# Fitting a nanobody to a Flavobacteriaceae 2Fe-2S protein

The site on this 2Fe-2S iron-sulfur cluster-binding protein from Flavobacteriaceae posed a mixed chemical problem. Leucines and a phenylalanine lay beside a cysteine-containing loop, with arginines and lysines around them. A binder had to cover greasy surface while accommodating positive charges and exposed backbone. All structures and effects described here came from computation and interface scoring, with no experiment behind them.

Target sequence: MKKITIGESSFEFKKGTSMSDLYDFDTVIPFQCLKGRCGRCLVKTNYGDLGEITSKEKKLLKRLGFSIEEHRLLCQCTLEENSEVLPVLI

Starting nanobody: QVQLQESGGGLVQAGGSLRLSCAASGSTSSIDFIGWYRQAPGKQRELLASILFGRLIRYADSVKDRFTISRDNAKNTVYLQINSLKPEDTAVYYCNSMIIRTYAEYDDYWGQGTQVTVSS

Folding the sequences together gives this model.
Amino acid sequence: MKKITIGESSFEFKKGTSMSDLYDFDTVIPFQCLKGRCGRCLVKTNYGDLGEITSKEKKLLKRLGFSIEEHRLLCQCTLEENSEVLPVLI
Amino acid sequence: QVQLQESGGGLVQAGGSLRLSCAASGSTSSIDFIGWYRQAPGKQRELLASILFGRLIRYADSVKDRFTISRDNAKNTVYLQINSLKPEDTAVYYCNSMIIRTYAEYDDYWGQGTQVTVSS
Repeated sequence: MKKITIGESSFEFKKGTSMSDLYDFDTVIPFQCLKGRCGRCLVKTNYGDLGEITSKEKKLLKRLGFSIEEHRLLCQCTLEENSEVLPVLI
Repeated sequence: QVQLQESGGGLVQAGGSLRLSCAASGSTSSIDFIGWYRQAPGKQRELLASILFGRLIRYADSVKDRFTISRDNAKNTVYLQINSLKPEDTAVYYCNSMIIRTYAEYDDYWGQGTQVTVSS
């Protein structure tokens, strides 16, 4: 099991679990990808390994003005190691 | 589809101000991102100011003390107030909007640009 910390909340999942599974959890992050709009799951990464970033995610983050070194779209992530993120859109 | 039209550019002396406007039409309620960019000759286009999801406002460090982005939803118009202008602010200013879809896909819309020229 690996742990994802989002602000003050923590959740545990198997290594490699898609972070889109957080949709059903009460988090400060408004997961709305299933409602047709990606990007509301924007986070700043503090530490960890959130899996491989695709060219689509890189392109979108750069167009929105964010560094891919410090930011991810959490709904596009997998939990590979214990990780901590901070919400950007509260 | 979204159509964007910029206005408000022109020639201004250093230290002056302009208000740039970006009028949007079409599917404007679906716009997730609004950005102002500029591009000087021989340089890359740079993001100056943005509004994401109607609430997260960000500025480039080079302009954060002088530029202000705002919007008037009733007019479907976004503004960029550009103050304390310097000759290095001379560029074509572009309005951009994006409709963000699933799986990090997006539709991208640009205006034709408005010229700002700052004389010394």

Numbering ran sequentially along each chain rather than by an antibody scheme. Every edit was made in the binder, on the best design so far, called the working design.

## The target's helix and flanking loops

Trial 1 changed Met98 to Arg in CDR3 and scored far below the starting design. The methionine had rested against target Arg63 and Leu64, whereas the variant had no reliable docking position. Placing a positive charge beside an arginine and a leucine was probably unfavorable on both counts.

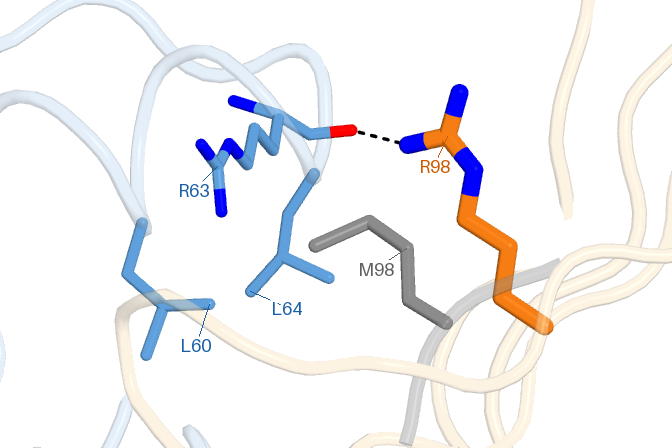
Met98 to Arg near target Leu60, Arg63 and Leu64, with the old side chain gray, the new one orange and target residues blue. Dashes in these pictures mark polar contacts in a single prediction; the text counts only contacts that most of the models share.

Trial 2 combined Ser30 to Pro in CDR1 with Leu52 to Ser and Arg55 to Glu in CDR2, and was far inferior by the score. Its placement was uncertain. Binder Ser30 and Arg55 had only grazed the target, but Leu52 had covered target Leu64 and Phe66, which a small polar serine would do poorly.

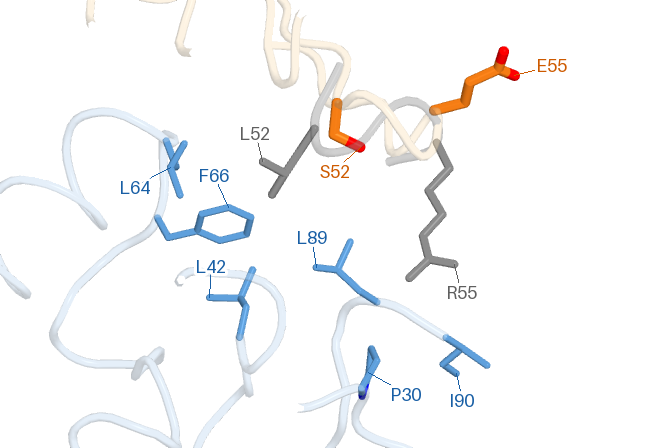
Leu52 to Ser and Arg55 to Glu, overlaid on the earlier pose, near target Pro30, Leu64, Phe66, Leu89 and Ile90.

In trial 3, Phe33 to Lys (CDR1), Leu52 to Ile and Arg55 to Asp were together expected to hurt badly. No dependable complex emerged. Lysine put a charge where the phenyl ring had met target Leu64, a plausible cost that could not be separated from the other edits.

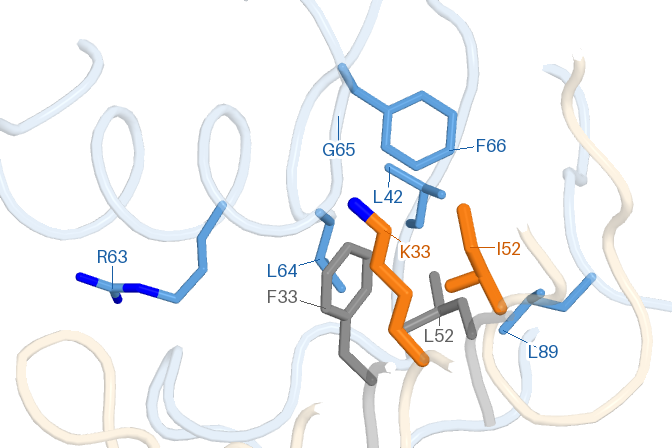
Leu52 to Ile and Phe33 to Lys near target Leu64, Phe66 and Leu89.

Trial 4 made Asp32 to Tyr (CDR1), Phe53 to Val (CDR2), and Tyr103 to Phe and Asp108 to Trp (CDR3). It scored far below the working design, with no settled orientation. The aspartates had formed salt bridges, Asp32 with target Arg37 and Asp108 with target Arg63, which neutral rings could not replace. Valine also offered less surface to target Gly39, Arg40 and Leu89.

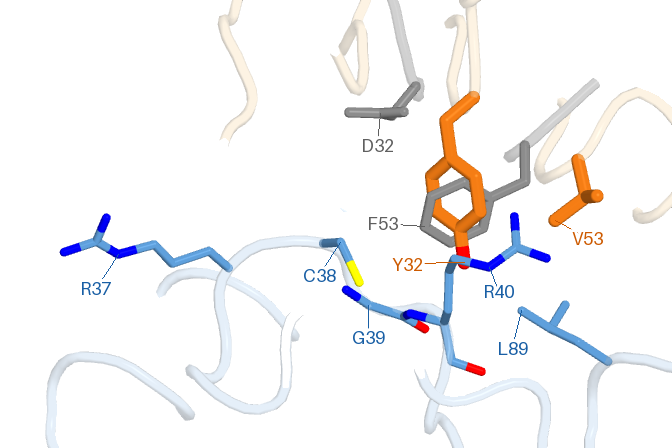
Asp32 to Tyr and Phe53 to Val near target Arg37, Gly39, Arg40 and Leu89.

Phe33 to Leu, Phe53 to Asp, Arg55 to Phe and Arg58 to Leu made up trial 5, which was greatly inferior by the score. The binder could not be placed reliably. The edits removed the rings that had met target Leu64 and Leu89, along with the CDR2 arginine that had hydrogen-bonded to the backbone of target Gly65.

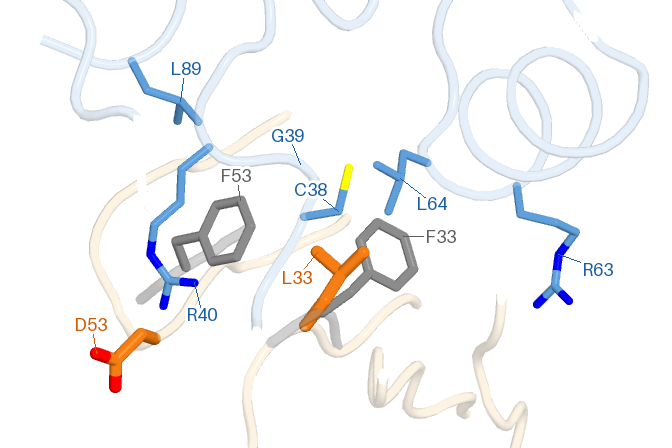
Phe53 to Asp and Phe33 to Leu, overlaid on the earlier pose, near target Gly39, Arg40, Leu64 and Leu89.

Trial 6 tested Ser30 to Lys, Phe33 to Asp, Phe53 to Tyr and, in CDR3, Thr102 to Ile, a set expected to hurt severely. Docking was again uncertain. Aspartate seemed a poor partner for target Leu64, and the new lysine may have been repelled by target Arg37.

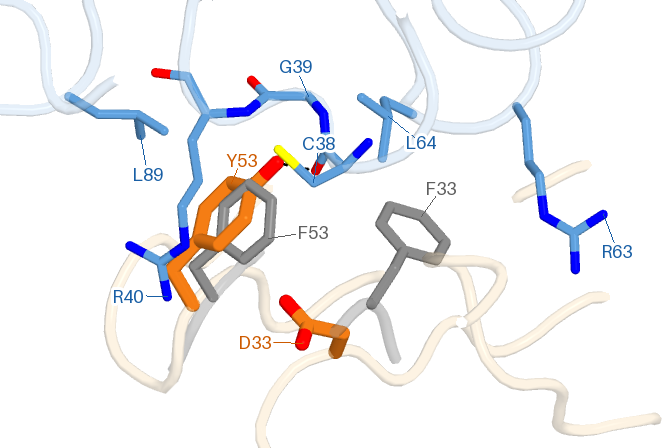
Phe53 to Tyr and Phe33 to Asp near target Cys38, Arg40, Leu64 and Leu89.

With Ser30 to Leu, Leu52 to Ala and Phe53 to Thr, trial 7 scored far below the working design. It gave no trustworthy pose. Shrinking both CDR2 side chains probably uncovered much of the surface formed by target Leu64, Phe66 and Leu89.

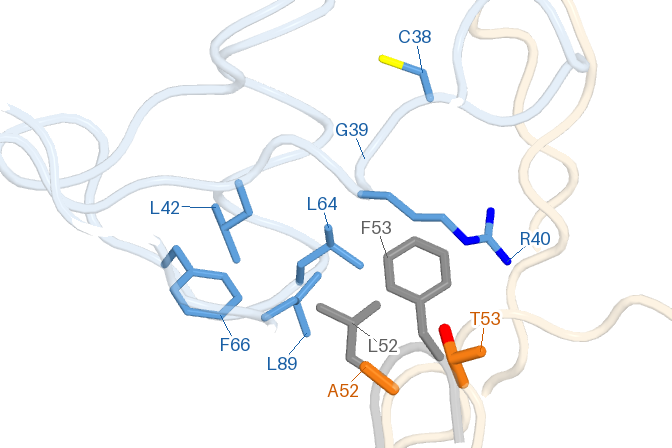
Phe53 to Thr and Leu52 to Ala, overlaid on the earlier pose, near target Gly39, Leu64, Phe66 and Leu89.

Trial 8 joined Phe33 to Tyr, Leu56 to Ile (CDR2) and Tyr106 to Phe (CDR3), and was far inferior by the score. The originals had touched target Leu64, Leu89 and the helix around Leu60, respectively. Those contacts did not explain why such conservative swaps left the pose unresolved.

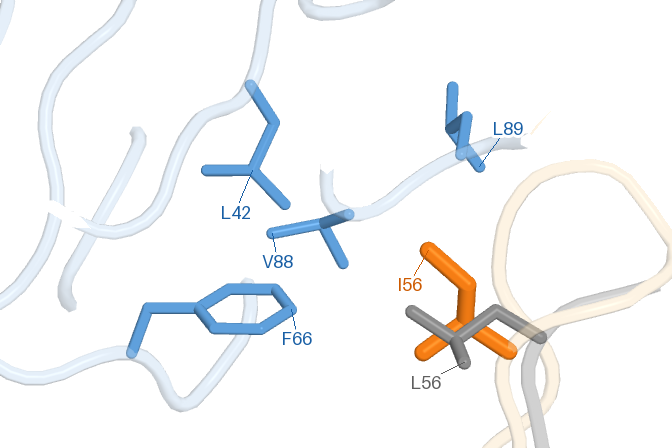
Leu56 to Ile near target Leu42, Phe66, Val88 and Leu89.

## The target's cysteine loop

Trial 9 introduced Phe53 to Tyr, Thr102 to Arg and Tyr106 to Ile. It scored far above the starting design and became the working design. Binder Tyr53 kept the ring's contact with target Arg40 and Leu89 and added a hydrogen bond to the backbone of target Cys38. Where threonine had only brushed the loop, binder Arg102 lay against target Gln32 and Cys33 and bonded to the Gln32 backbone.

There were losses too. Binder Ile106 gave up most of the tyrosine's helix contact, binder Asp32 and Asn96 lost their links to target Arg37 and Arg63, and binder Ile100 left target Leu60. The tyrosine hydroxyl was a plausible source of the gain, but it was never tested alone and had not rescued trial 6.

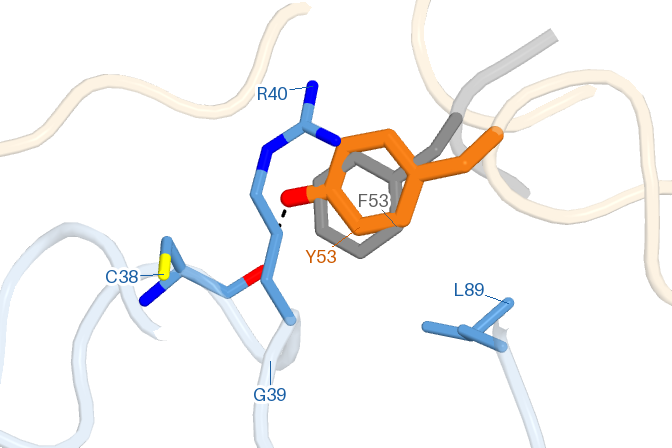
Phe53 to Tyr near target Cys38, Gly39, Arg40 and Leu89.

Arg102 to Gly, alone in trial 10, was expected to help and was kept. Glycine lost the hydrogen bond to target Gln32 and only skimmed target Cys33, Arg37 and Cys38. The arginine's contacts were apparently not worth their cost, perhaps that of holding a long cation near target Arg37.

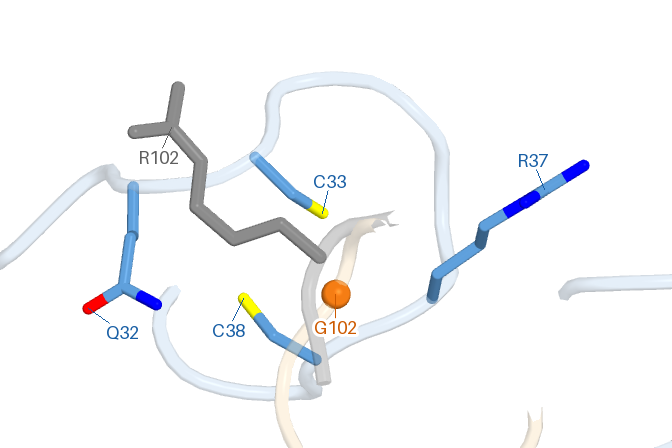
Arg102 to Gly near target Gln32, Cys33, Arg37 and Cys38.

## The patch around target Phe66

Trial 11 changed Arg58 to Lys and scored far below the working design. Lysine still touched target Gly65 and Phe66 but lost the hydrogen bond to the Gly65 backbone. This probably left a charge against nonpolar surface without a compensating partner.

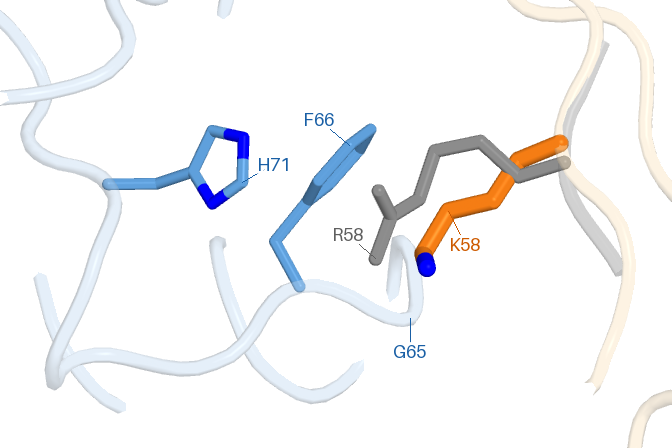
Arg58 to Lys near target Gly65, Phe66 and His71.

Trial 12 combined Leu52 to Tyr, Ile100 to Leu (CDR3), Gly102 to Arg and Tyr103 to Phe, and was inferior by the score. Binder Tyr52 kept the leucine's contacts, reached target Leu42 and bonded to the backbone of target Gly39. Contacts at binder positions 100 and 103 were unchanged. The returning arginine, disfavored in trial 10, may have outweighed any benefit from the tyrosine.

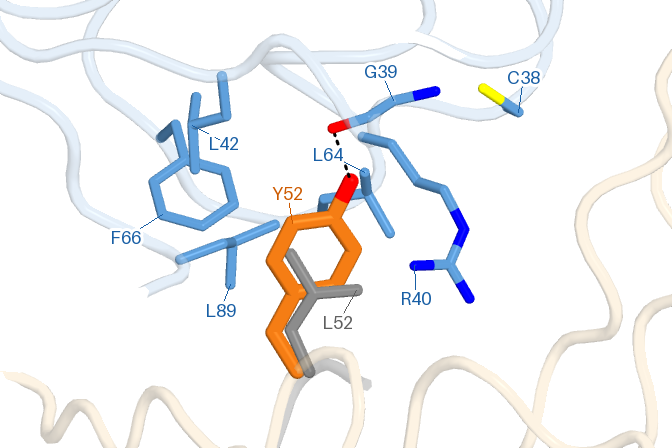
Leu52 to Tyr near target Gly39, Leu42, Leu64, Phe66 and Leu89.

In trial 13, Phe33 to Trp, Leu56 to Tyr, Arg58 to Ile and Gly102 to Val scored above the working design, and all were carried forward. Binder Trp33 stayed against target Leu64 and added a hydrogen bond to its backbone. Binder Tyr56 left target Leu89, retained Phe66 and Val88, reached Leu42 and hydrogen-bonded to His71.

Binder Ile58 gave up the bond to target Gly65 but, unlike lysine, met Phe66 without a charge. Binder Val102 settled against target Cys33 and Arg37, and binder Tyr53, Arg55 and Ile100 also gained packing. The credit belonged to the set as a whole.

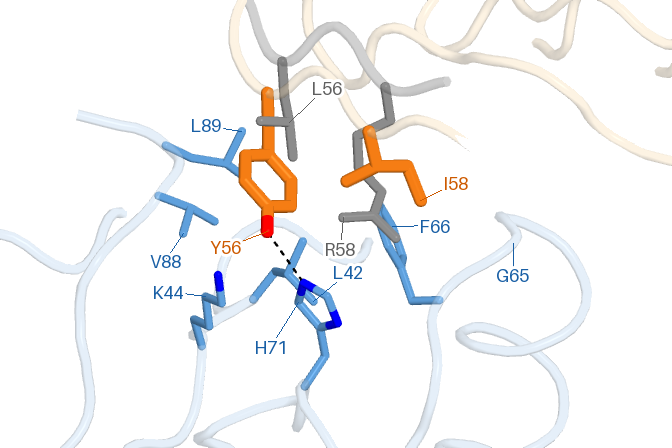
Leu56 to Tyr and Arg58 to Ile near target Leu42, Gly65, Phe66, His71 and Val88.

Trial 14 made Ser29 to Pro (CDR1), Ile58 to Lys and Ile99 to Leu (CDR3), which were expected to hurt greatly. Binder positions 29 and 99 had no consistent target contact before or after. Lysine still met target Phe66, but nearby binder Tyr56 lost target Leu42 and its bond to His71, and binder Arg55 left target Leu89. Given trial 11, lysine was the likeliest cause.

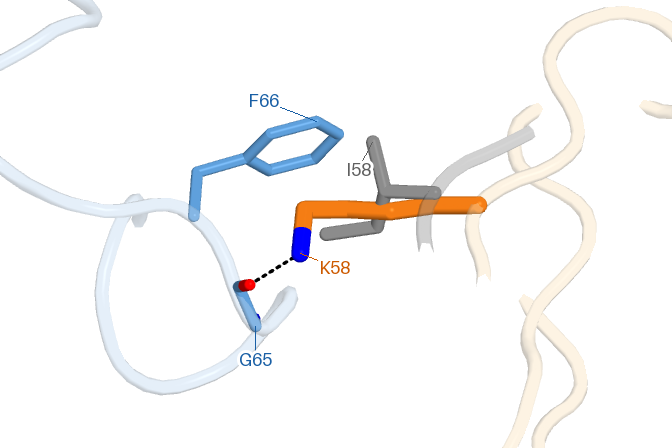
Ile58 to Lys near target Gly65 and Phe66.

Asp32 to Asn, Ile58 to Lys and Val102 to Gly formed trial 15, far inferior by the score. Binder position 32 had no stable contact either way, and glycine surrendered the valine's packing on target Cys33 and Arg37. Binder Trp33 lost its backbone bond, while Arg55 and Tyr56 again slipped from target Leu89 and Leu42. The repeated pattern pointed toward the lysine.

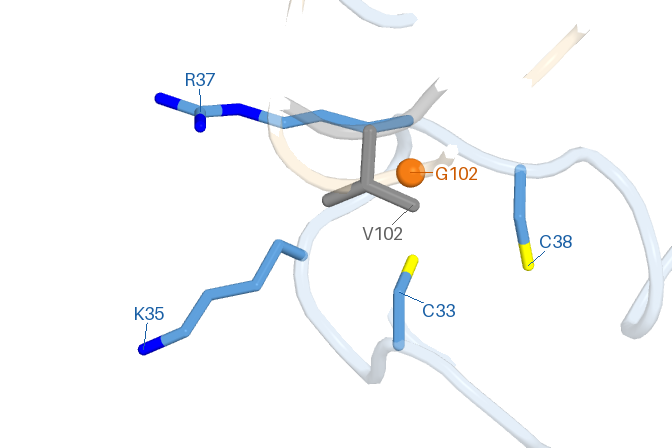
Val102 to Gly near target Cys33, Lys35, Arg37 and Cys38.

## The binder's CDR2 and neighboring loops

Trial 16 applied Trp33 to Leu, Leu52 to Ile, Tyr53 to Ser and Tyr56 to Val, and scored far below the working design. No credible arrangement was found. The aromatic residues had supplied both packing and hydrogen bonds at target Leu64, Cys38 and His71, and their smaller replacements probably could not span those distances.

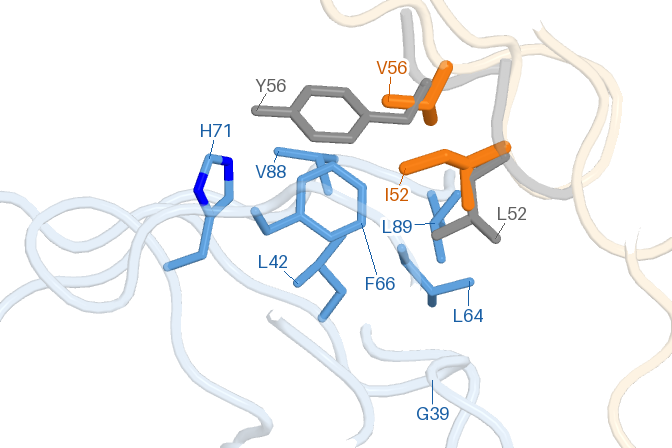
Tyr56 to Val and Leu52 to Ile, overlaid on the earlier pose, near target Leu42, Phe66, His71, Val88 and Leu89.

Trial 17 combined Leu52 to Glu with Arg101 to Tyr and Ile106 to Val in CDR3, and was expected to hurt badly. The pose became unreliable. Binder Arg101 had only grazed target Arg37, and Ile106 had leaned on target Arg63. The clearest mismatch was a carboxylate where leucine had covered target Phe66 and Leu89.

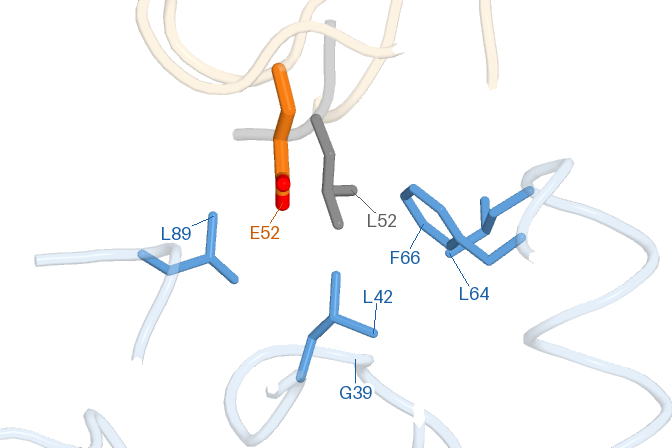
Leu52 to Glu, overlaid on the earlier pose, near target Leu42, Leu64, Phe66 and Leu89.

## What this target wants from a binder

The best design came from trial 13. It scored far above the start, with a confidently predicted interface, and carried Phe33 to Trp, Phe53 to Tyr, Leu56 to Tyr, Arg58 to Ile, Thr102 to Val and Tyr106 to Ile.

Final sequence: QVQLQESGGGLVQAGGSLRLSCAASGSTSSIDWIGWYRQAPGKQRELLASILYGRYIIYADSVKDRFTISRDNAKNTVYLQINSLKPEDTAVYYCNSMIIRVYAEIDDYWGQGTQVTVSS

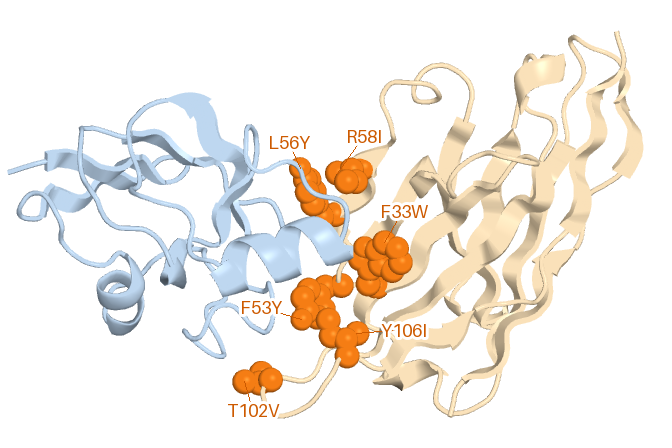
The whole final complex, with the target pale blue, the binder pale orange and side chains differing from the start as orange spheres.

The predictions favored aromatic side chains that both packed and hydrogen-bonded: binder Trp33 at target Leu64, Tyr53 at Cys38 and Tyr56 at His71. They favored nonpolar cover elsewhere, with binder Leu52 and Ile58 on target Phe66, Ile100 on Cys38 and Leu64, and a compact, uncharged residue at binder position 102 beside the cysteine loop. Target Arg63 was met by binder Met98 and Ile106 and paired with Asp108. At the edges, binder Arg55 bonded to the backbone of target Ile90, and binder Tyr103 to target Lys35.

The clearest things to avoid, by these predictions, were lysine at binder position 58 and arginine at 98 or 102. Small or charged replacements at 33, 52 and 53 also accompanied large losses, although they were only tested alongside other edits.